# Mutating a minibinder against a Comatulida phosphohydrolase

The target was a diphosphoinositol polyphosphate phosphohydrolase 1-like protein from Comatulida, possibly a single domain of it: MAREIRNKDSKMKKKTNSERTYYADGYRKRSASLCFRTSDFDEVLLVSSTGSPENWVVPGGGLEPDESAGDAAVRELKEEAGVIGRVGKHIGDFELEEGGKKKRTSVFCLVFEEELDEWLDKTESGRRRMWFNIKDALNELKKYKHSQSIYLEESLKTR

The starting design was an 86-residue minibinder: GKRRRLRIDSATVAPSEDDPDLRRVTLRGTLEVTDPDGASTTTPVVVEVAVIGDEPLILRREGAPPDDAEFADTVFEAARAAVRAS

The predicted pose of the binder on its target:
């Protein structure tokens, strides 16, 4: 039977990625995860950009249907960086228009609990993760995703 | 339902000491909310905006809800104008 050829459901991530959600005012729902290695908040986790792998970005992405922004921050951290983190303070909701697309990103502090050796984006795209001290993280973000350096700066003001 | 109107009354522009591409803009304004029966109230609004190059990023709002697209458009234009004038 031709059906015995395996390979089911390796596509679950792709179908999740095609579902974009929006607030009533048309802004895309997004979350971002500032995961700190310890409660001293001295190191933050970044992941390599898929579009420009030599650059580093804050983990994050769109909310799924009926998903809270805090749950999305935890899920995106796990999927993109292979890190389990406990959601902490909501830093703020940041509104940006880029290339005609309006986004509202809910930014959370998370506290690191566990690193996984294998994770979705590592397997799917070779995505890397790295802990950066705050100064180096700010410098990396200003070079490529300058708006995300603002997320990190704002988190430092509310510590 | 209720009708809302935002007026931007002033802007303060501050550069970032460690980031020459960044301007921080504080917008101060007034939100008028008019009931369907014509009664209106006004409340102060403060909006913090980071402008990176020419692209504004709203950081936080005081006195207005986040779910108003015309509010954000008014703020974005006011922030750009304030930076251009500084």
């Amino acid at each position: 039977m031709a059906r015995e050829i395996r390979n089911k459901d390796s596509k679950m991530k792709k179908k999740t990625n095609s579902e974009r959600t929006y607030y009533a005012d048309g802004y895309r729902k997004r979350s971002a995860s500032l995961c700190f290695r310890t409660s001293d908040f001295d190191e933050v986790l970044l992941v390599s950009s898929t579009g420009s792998p030599e650059n580093w970005v804050v983990p994050g992405g769109g909310l799924e249907p009926d998903e809270s922004a805090g749950d999305a921050a935890v899920r995106e951290l796990k999927e993109e960086a292979g890190v389990i983190g406990r959601v902490g303070k909501h830093i703020g909701d940041f509104e940006l228009e880029e290339g005609g697309k309006k986004k509202r990103t809910s930014v959370f502090c998370l506290v690191f609990e566990e690193e996984l050796d294998e994770w979705l984006d590592k397997t799917e795209s070779g995505r890397r993760r790295m802990w950066f001290n705050i100064k180096d993280a700010l410098n990396e973000l200003k070079k490529y995703k300058h708006s995300q350096s603002i997320y990190l700066e704002e988190s430092l003001k509310t510590r | 339902g209720k009708r809302r109107r935002l007026r931007i009354d002033s802007a303060t522009v501050a550069p970032s000491e460690d980031d020459p591409d960044l301007r921080r803009v504080t917008l101060r304004g007034t939100l008028e909310v008019t009931d369907p029966d014509g009664a209106s109230t006004t409340t102060p609004v403060v909006v913090e905006v980071a402008v990176i190059g020419d692209e504004p990023l709203i950081l936080r709002r005081e006195g207005a809800p986040p779910d108003d697209a015309e509010f954000a458009d008014t703020v974005f234009e006011a922030a750009r104008a304030a930076v251009r004038a500084s």

The site on the target spanned a strand from Ile91 to Glu98, neighbouring Lys102 and Arg104, a helical face from Lys142 to Glu154, and a loop around Tyr27. Every structure and outcome here was computed rather than measured. Each variant mutated the baseline, meaning the best binder up to that point, and was compared with it.

## Lysine in place of Arg24, isoleucine in place of Leu57

With these mutations included, the binder was predicted to underperform the baseline, and both were dropped. In the second strand, Lys24 lost arginine's salt bridges to target Glu153 and Glu154. In the fourth, Ile57 kept target Phe94, Leu96 and Ser147 but no longer reached Ile150. Either loss could have mattered.

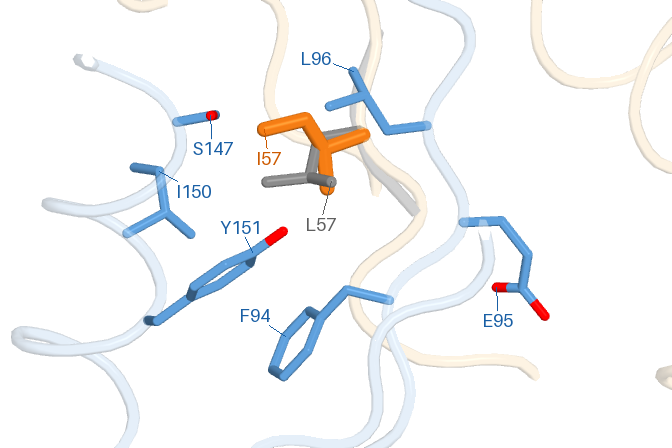
Isoleucine in place of Leu57 near target Phe94, Leu96 and Ile150, with the old side chain gray, the new one orange and target residues blue. These views use one predicted model apiece and draw its polar contacts as dashes; a bond that most other predictions lack is treated as absent in the text.

## Valine in place of Ile52, lysine in place of Leu59

This pair was expected to weaken the complex greatly and was discarded. In the third strand, the shorter Val52 touched target His146 but lost Ser147. Lys59, in the fourth, kept target Phe94 while adding a hydrogen bond to the Ile91 backbone and a salt bridge to Glu154. Binder Arg24 and Arg61 each lost a salt bridge, and neither mutation could be blamed alone.

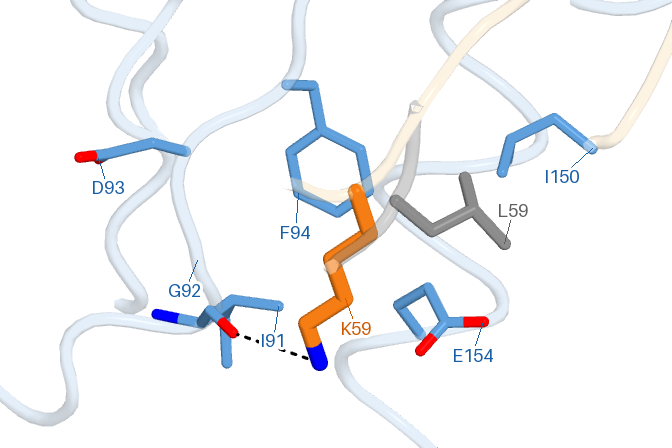
Lysine in place of Leu59, near target Ile91, Phe94 and Glu154.

## Tryptophan in place of Ala72

For this variant, predicted affinity declined steeply, so the baseline stayed. Ala72, on the binder's helix, had rested against target Tyr27. With tryptophan, no reliable binding arrangement emerged, perhaps because the indole ring was too bulky.

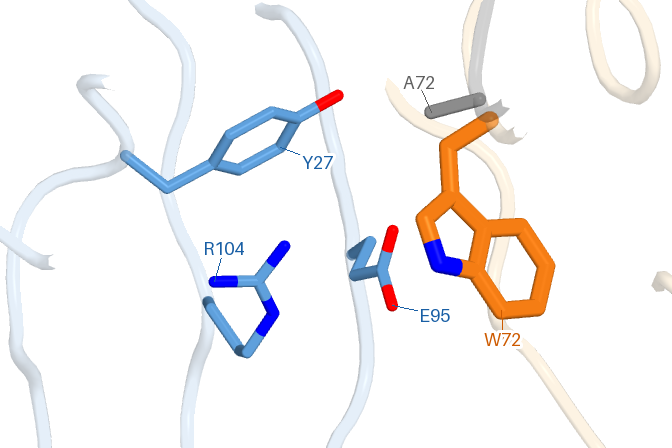
Tryptophan in place of Ala72, laid onto the earlier design's pose near target Tyr27, Glu95 and Arg104.

## Glutamine in place of Ile52, tyrosine in place of Arg61

Carrying these mutations, the binder was predicted to fall far behind, and neither was kept. Ile52 had offered a hydrophobic surface to target His146 and Ser147, while Arg61, in a loop, had paired with target Glu95. The variant could not be placed confidently, leaving the cause unresolved.

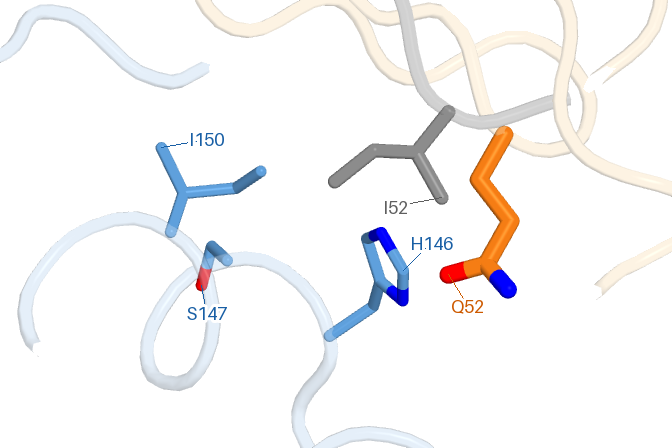
Glutamine in place of Ile52, near target His146, Ser147 and Ile150.

## Threonine in place of Ile58

Threonine here was expected to weaken the complex and was set aside. The fourth strand kept its backbone hydrogen bond to target Glu95, but the smaller side chain stopped packing against that residue. Binder Arg61 also lost its salt bridge to Glu95.

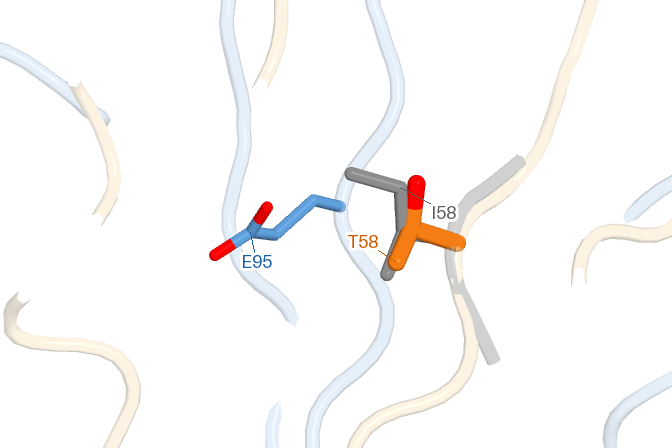
Threonine in place of Ile58, beside target Glu95.

## Glutamate in place of Leu59

For this variant, modelled affinity declined, and leucine stayed. Glu59 left target Phe94 for Ile150 and brought a negative charge close to target Glu154. Repulsion between the carboxylates was a plausible cause.

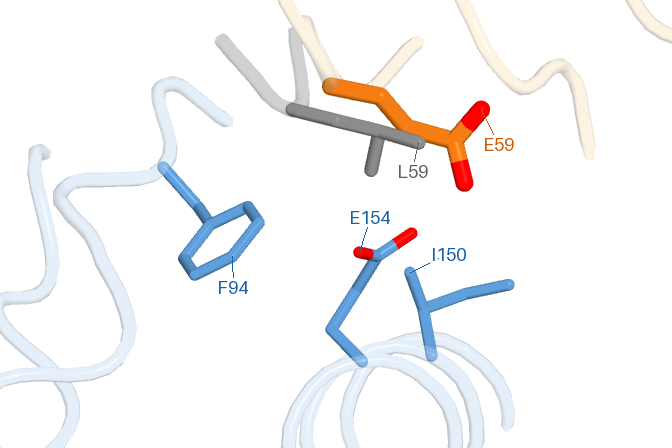
Glutamate in place of Leu59, near target Phe94, Ile150 and Glu154.

## Lysine in place of Asp21, arginine in place of Ala69

With both included, the binder was predicted to track the baseline closely, and they were not adopted. The original residues had only grazed the target. Lys21, in a loop, now lay against target His146, while helical Arg69 met target Asp25 and hydrogen-bonded to the Ala24 backbone. These peripheral contacts apparently added little overall.

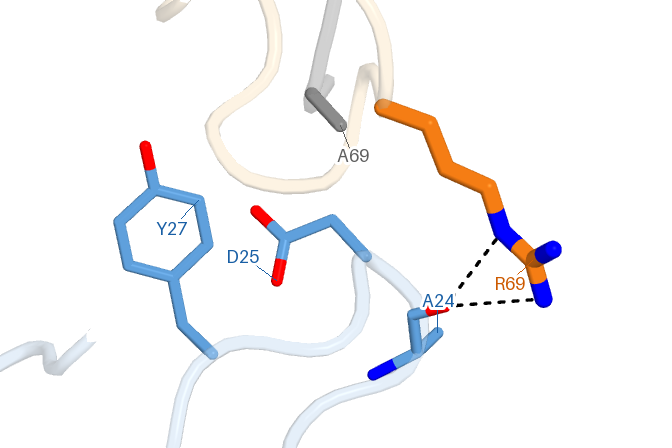
Arginine in place of Ala69, near target Ala24, Asp25 and Tyr27.

## Glutamate in place of Asp67

This mutation was expected to leave the complex about as stable, so the baseline stood. The longer loop residue turned a glancing contact with target Asp25 into packing, and binder Arg60 gained a salt bridge to target Glu154. Keeping two acids together may have limited any benefit.

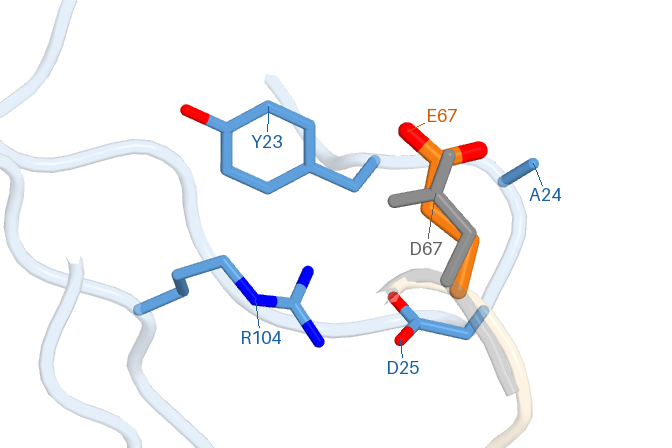
Glutamate in place of Asp67, near target Ala24, Asp25 and Arg104.

## Isoleucine in place of Ala72

For this variant, predicted affinity improved, and it became the baseline. Ile72 kept target Tyr27 and also reached Glu95, suggesting room for a medium hydrophobic side chain, though not for tryptophan. Binder Glu55 and Pro56 gained hydrogen bonds to the backbones of target Gly99 and Glu97, respectively. The gain came despite binder Arg24 losing target Glu154 and Leu59 loosening from Phe94.

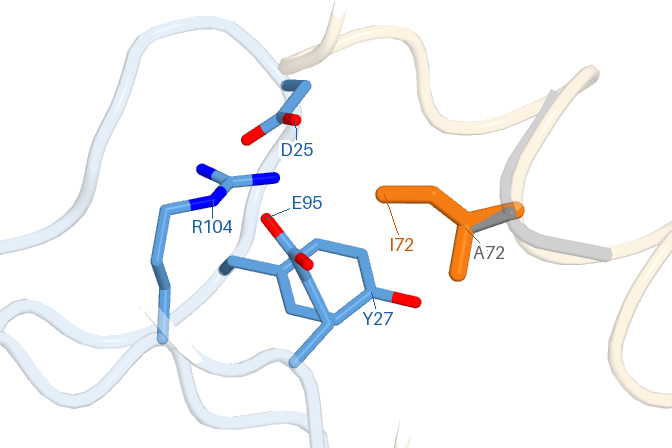
Isoleucine in place of Ala72, near target Tyr27 and Glu95.

## Lysine in place of Asp19, arginine in place of Glu55

With these charge reversals, the binder was predicted to underperform badly, and both were dropped. In its loop, Lys19 lost aspartate's hydrogen bond to target His146. Arg55, in the fourth strand, replaced a like-charge pairing with a salt bridge to target Glu98 but lost the bond to the Gly99 backbone. The hydrogen bonds may have been worth more, though the mutations were not separated.

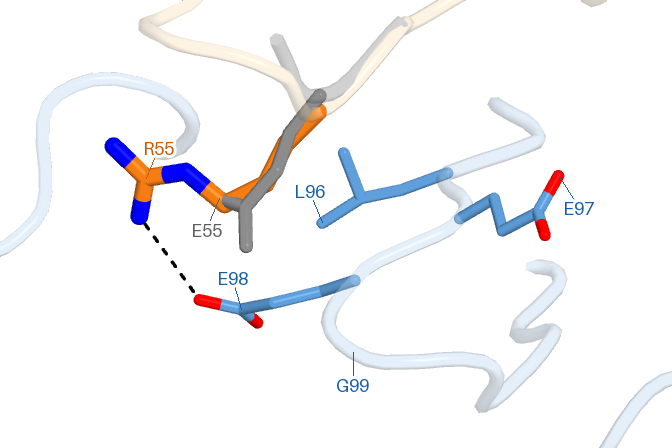
Arginine in place of Glu55, near target Glu97, Glu98 and Gly99.

## Valine in place of Leu22

Valine was expected to leave the complex essentially unchanged and was not carried forward. This second-strand residue still packed against target Ile150 and now touched His146 too. Either hydrophobic side chain seemed to serve.

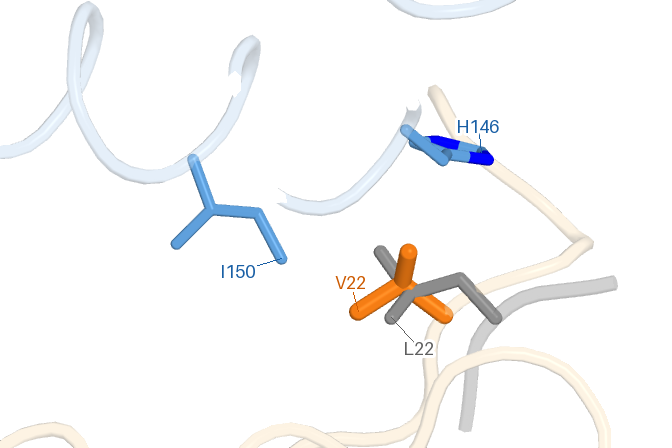
Valine in place of Leu22, near target His146 and Ile150.

## Alanine in place of Ile72, aspartate in place of Ala85

For this variant, computed affinity declined, so the baseline held. Ala72 kept target Tyr27 but lost Glu95, and the hydrogen bonds from binder Glu55 and Pro56 disappeared. Position 85, on the same helix, made no lasting contact either way. Together with the earlier single mutation, that pointed to losing isoleucine as the likely cause.

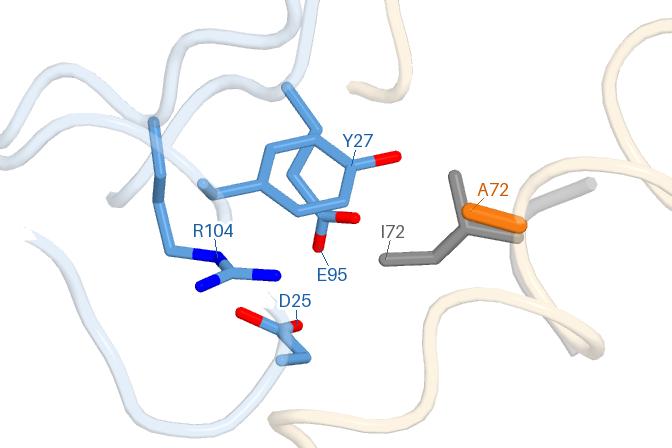
Alanine in place of Ile72, near target Tyr27 and Glu95.

## Threonine in place of Ile58, with Ile72 present

On this baseline, the threonine variant was predicted to underperform by a wide margin and was discarded. The backbone-to-backbone bond with target Glu95 gave way to a side-chain bond to that backbone, and Thr58 touched target Ile150. Binder Glu55 lost target Glu98 and Gly99, suggesting that the strand had shifted.

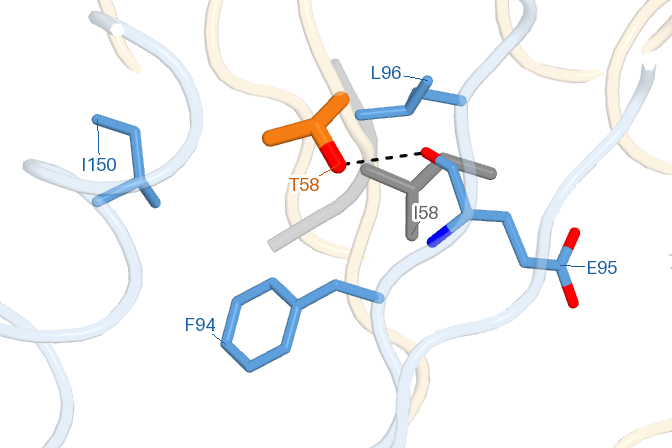
Threonine in place of Ile58, with the old binder laid onto the new pose near target Glu95 and Ile150.

## Threonine in place of Ile58, lysine in place of Leu59

Together, these mutations were expected to strengthen the complex, and they formed the new baseline. Thr58 kept the backbone pairing with target Glu95. Where leucine had only brushed the target, Lys59 lay along Phe94 and hydrogen-bonded to the Ile91 backbone. Binder Arg60 gained a backbone bond to target Asp93.

Since threonine alone had fared so poorly, lysine made the difference here, probably by anchoring the strand's end. Its earlier poor showing beside Val52 suggested that context mattered.

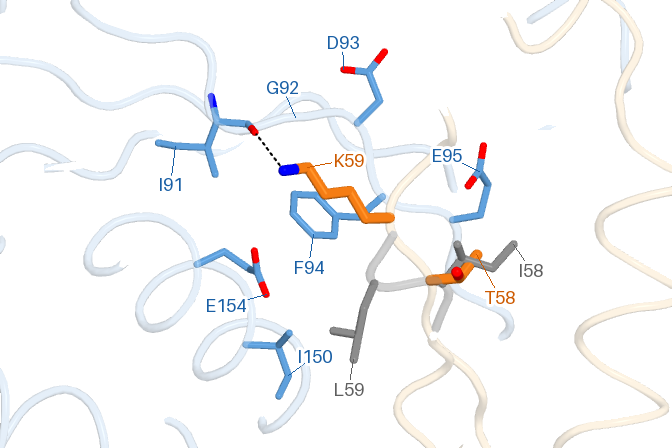
Threonine in place of Ile58 and lysine in place of Leu59, near target Ile91, Asp93, Phe94 and Glu95.

## Methionine in place of Arg80

For this variant, predicted affinity declined, and arginine stayed. Arg80, on the helix, had formed a salt bridge with target Glu97, whereas neutral methionine found no stable partner. Binder Asp73 now sat near that same acid, so arginine may also have offset repulsion.

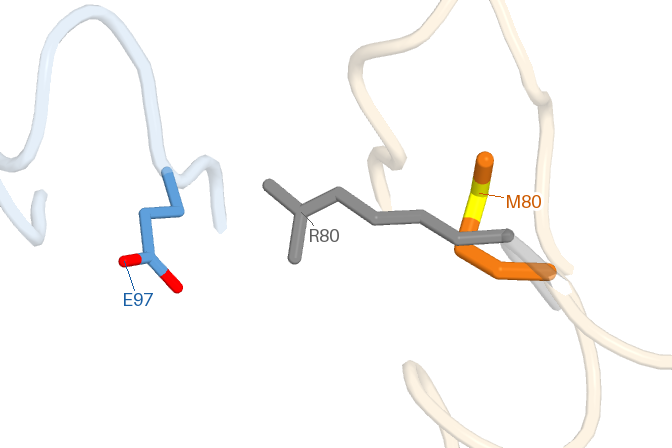
Methionine in place of Arg80, near target Glu97.

## What the predictions favored

The best design carried Thr58, Lys59 and Ile72. It had a confidently modelled interface and was predicted to bind far better than the start: GKRRRLRIDSATVAPSEDDPDLRRVTLRGTLEVTDPDGASTTTPVVVEVAVIGDEPLTKRREGAPPDDAEFIDTVFEAARAAVRAS

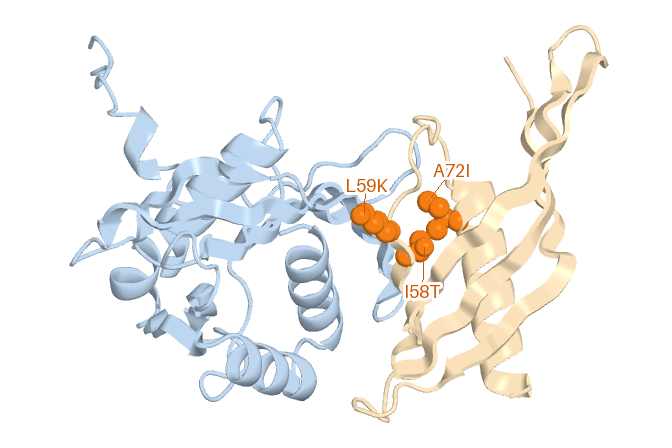
The final complex, with the target pale blue, the binder pale orange and side chains that differ from the start as orange spheres.

The predictions favored a binder strand paired with the target backbone at Asp93, Glu95 and Glu97, with Glu55 and Lys59 securing its ends. They also favored a medium hydrophobic residue at binder position 72, against target Tyr27 and Glu95, and a positive charge at 80, facing target Glu97.

Against the target helix, the best model kept hydrophobic Leu22, Ile52 and Leu57, with Asp19 bonded to target His146 and Arg24 to Glu153. Valine was tolerated at 22, but the other four were changed only in paired mutations, so their individual importance remained uncertain.

The predictions argued against tryptophan or a return to alanine at binder position 72, glutamate at 59, methionine at 80, and threonine at 58 without Lys59. Extra contacts around target Asp25 brought no clear predicted benefit.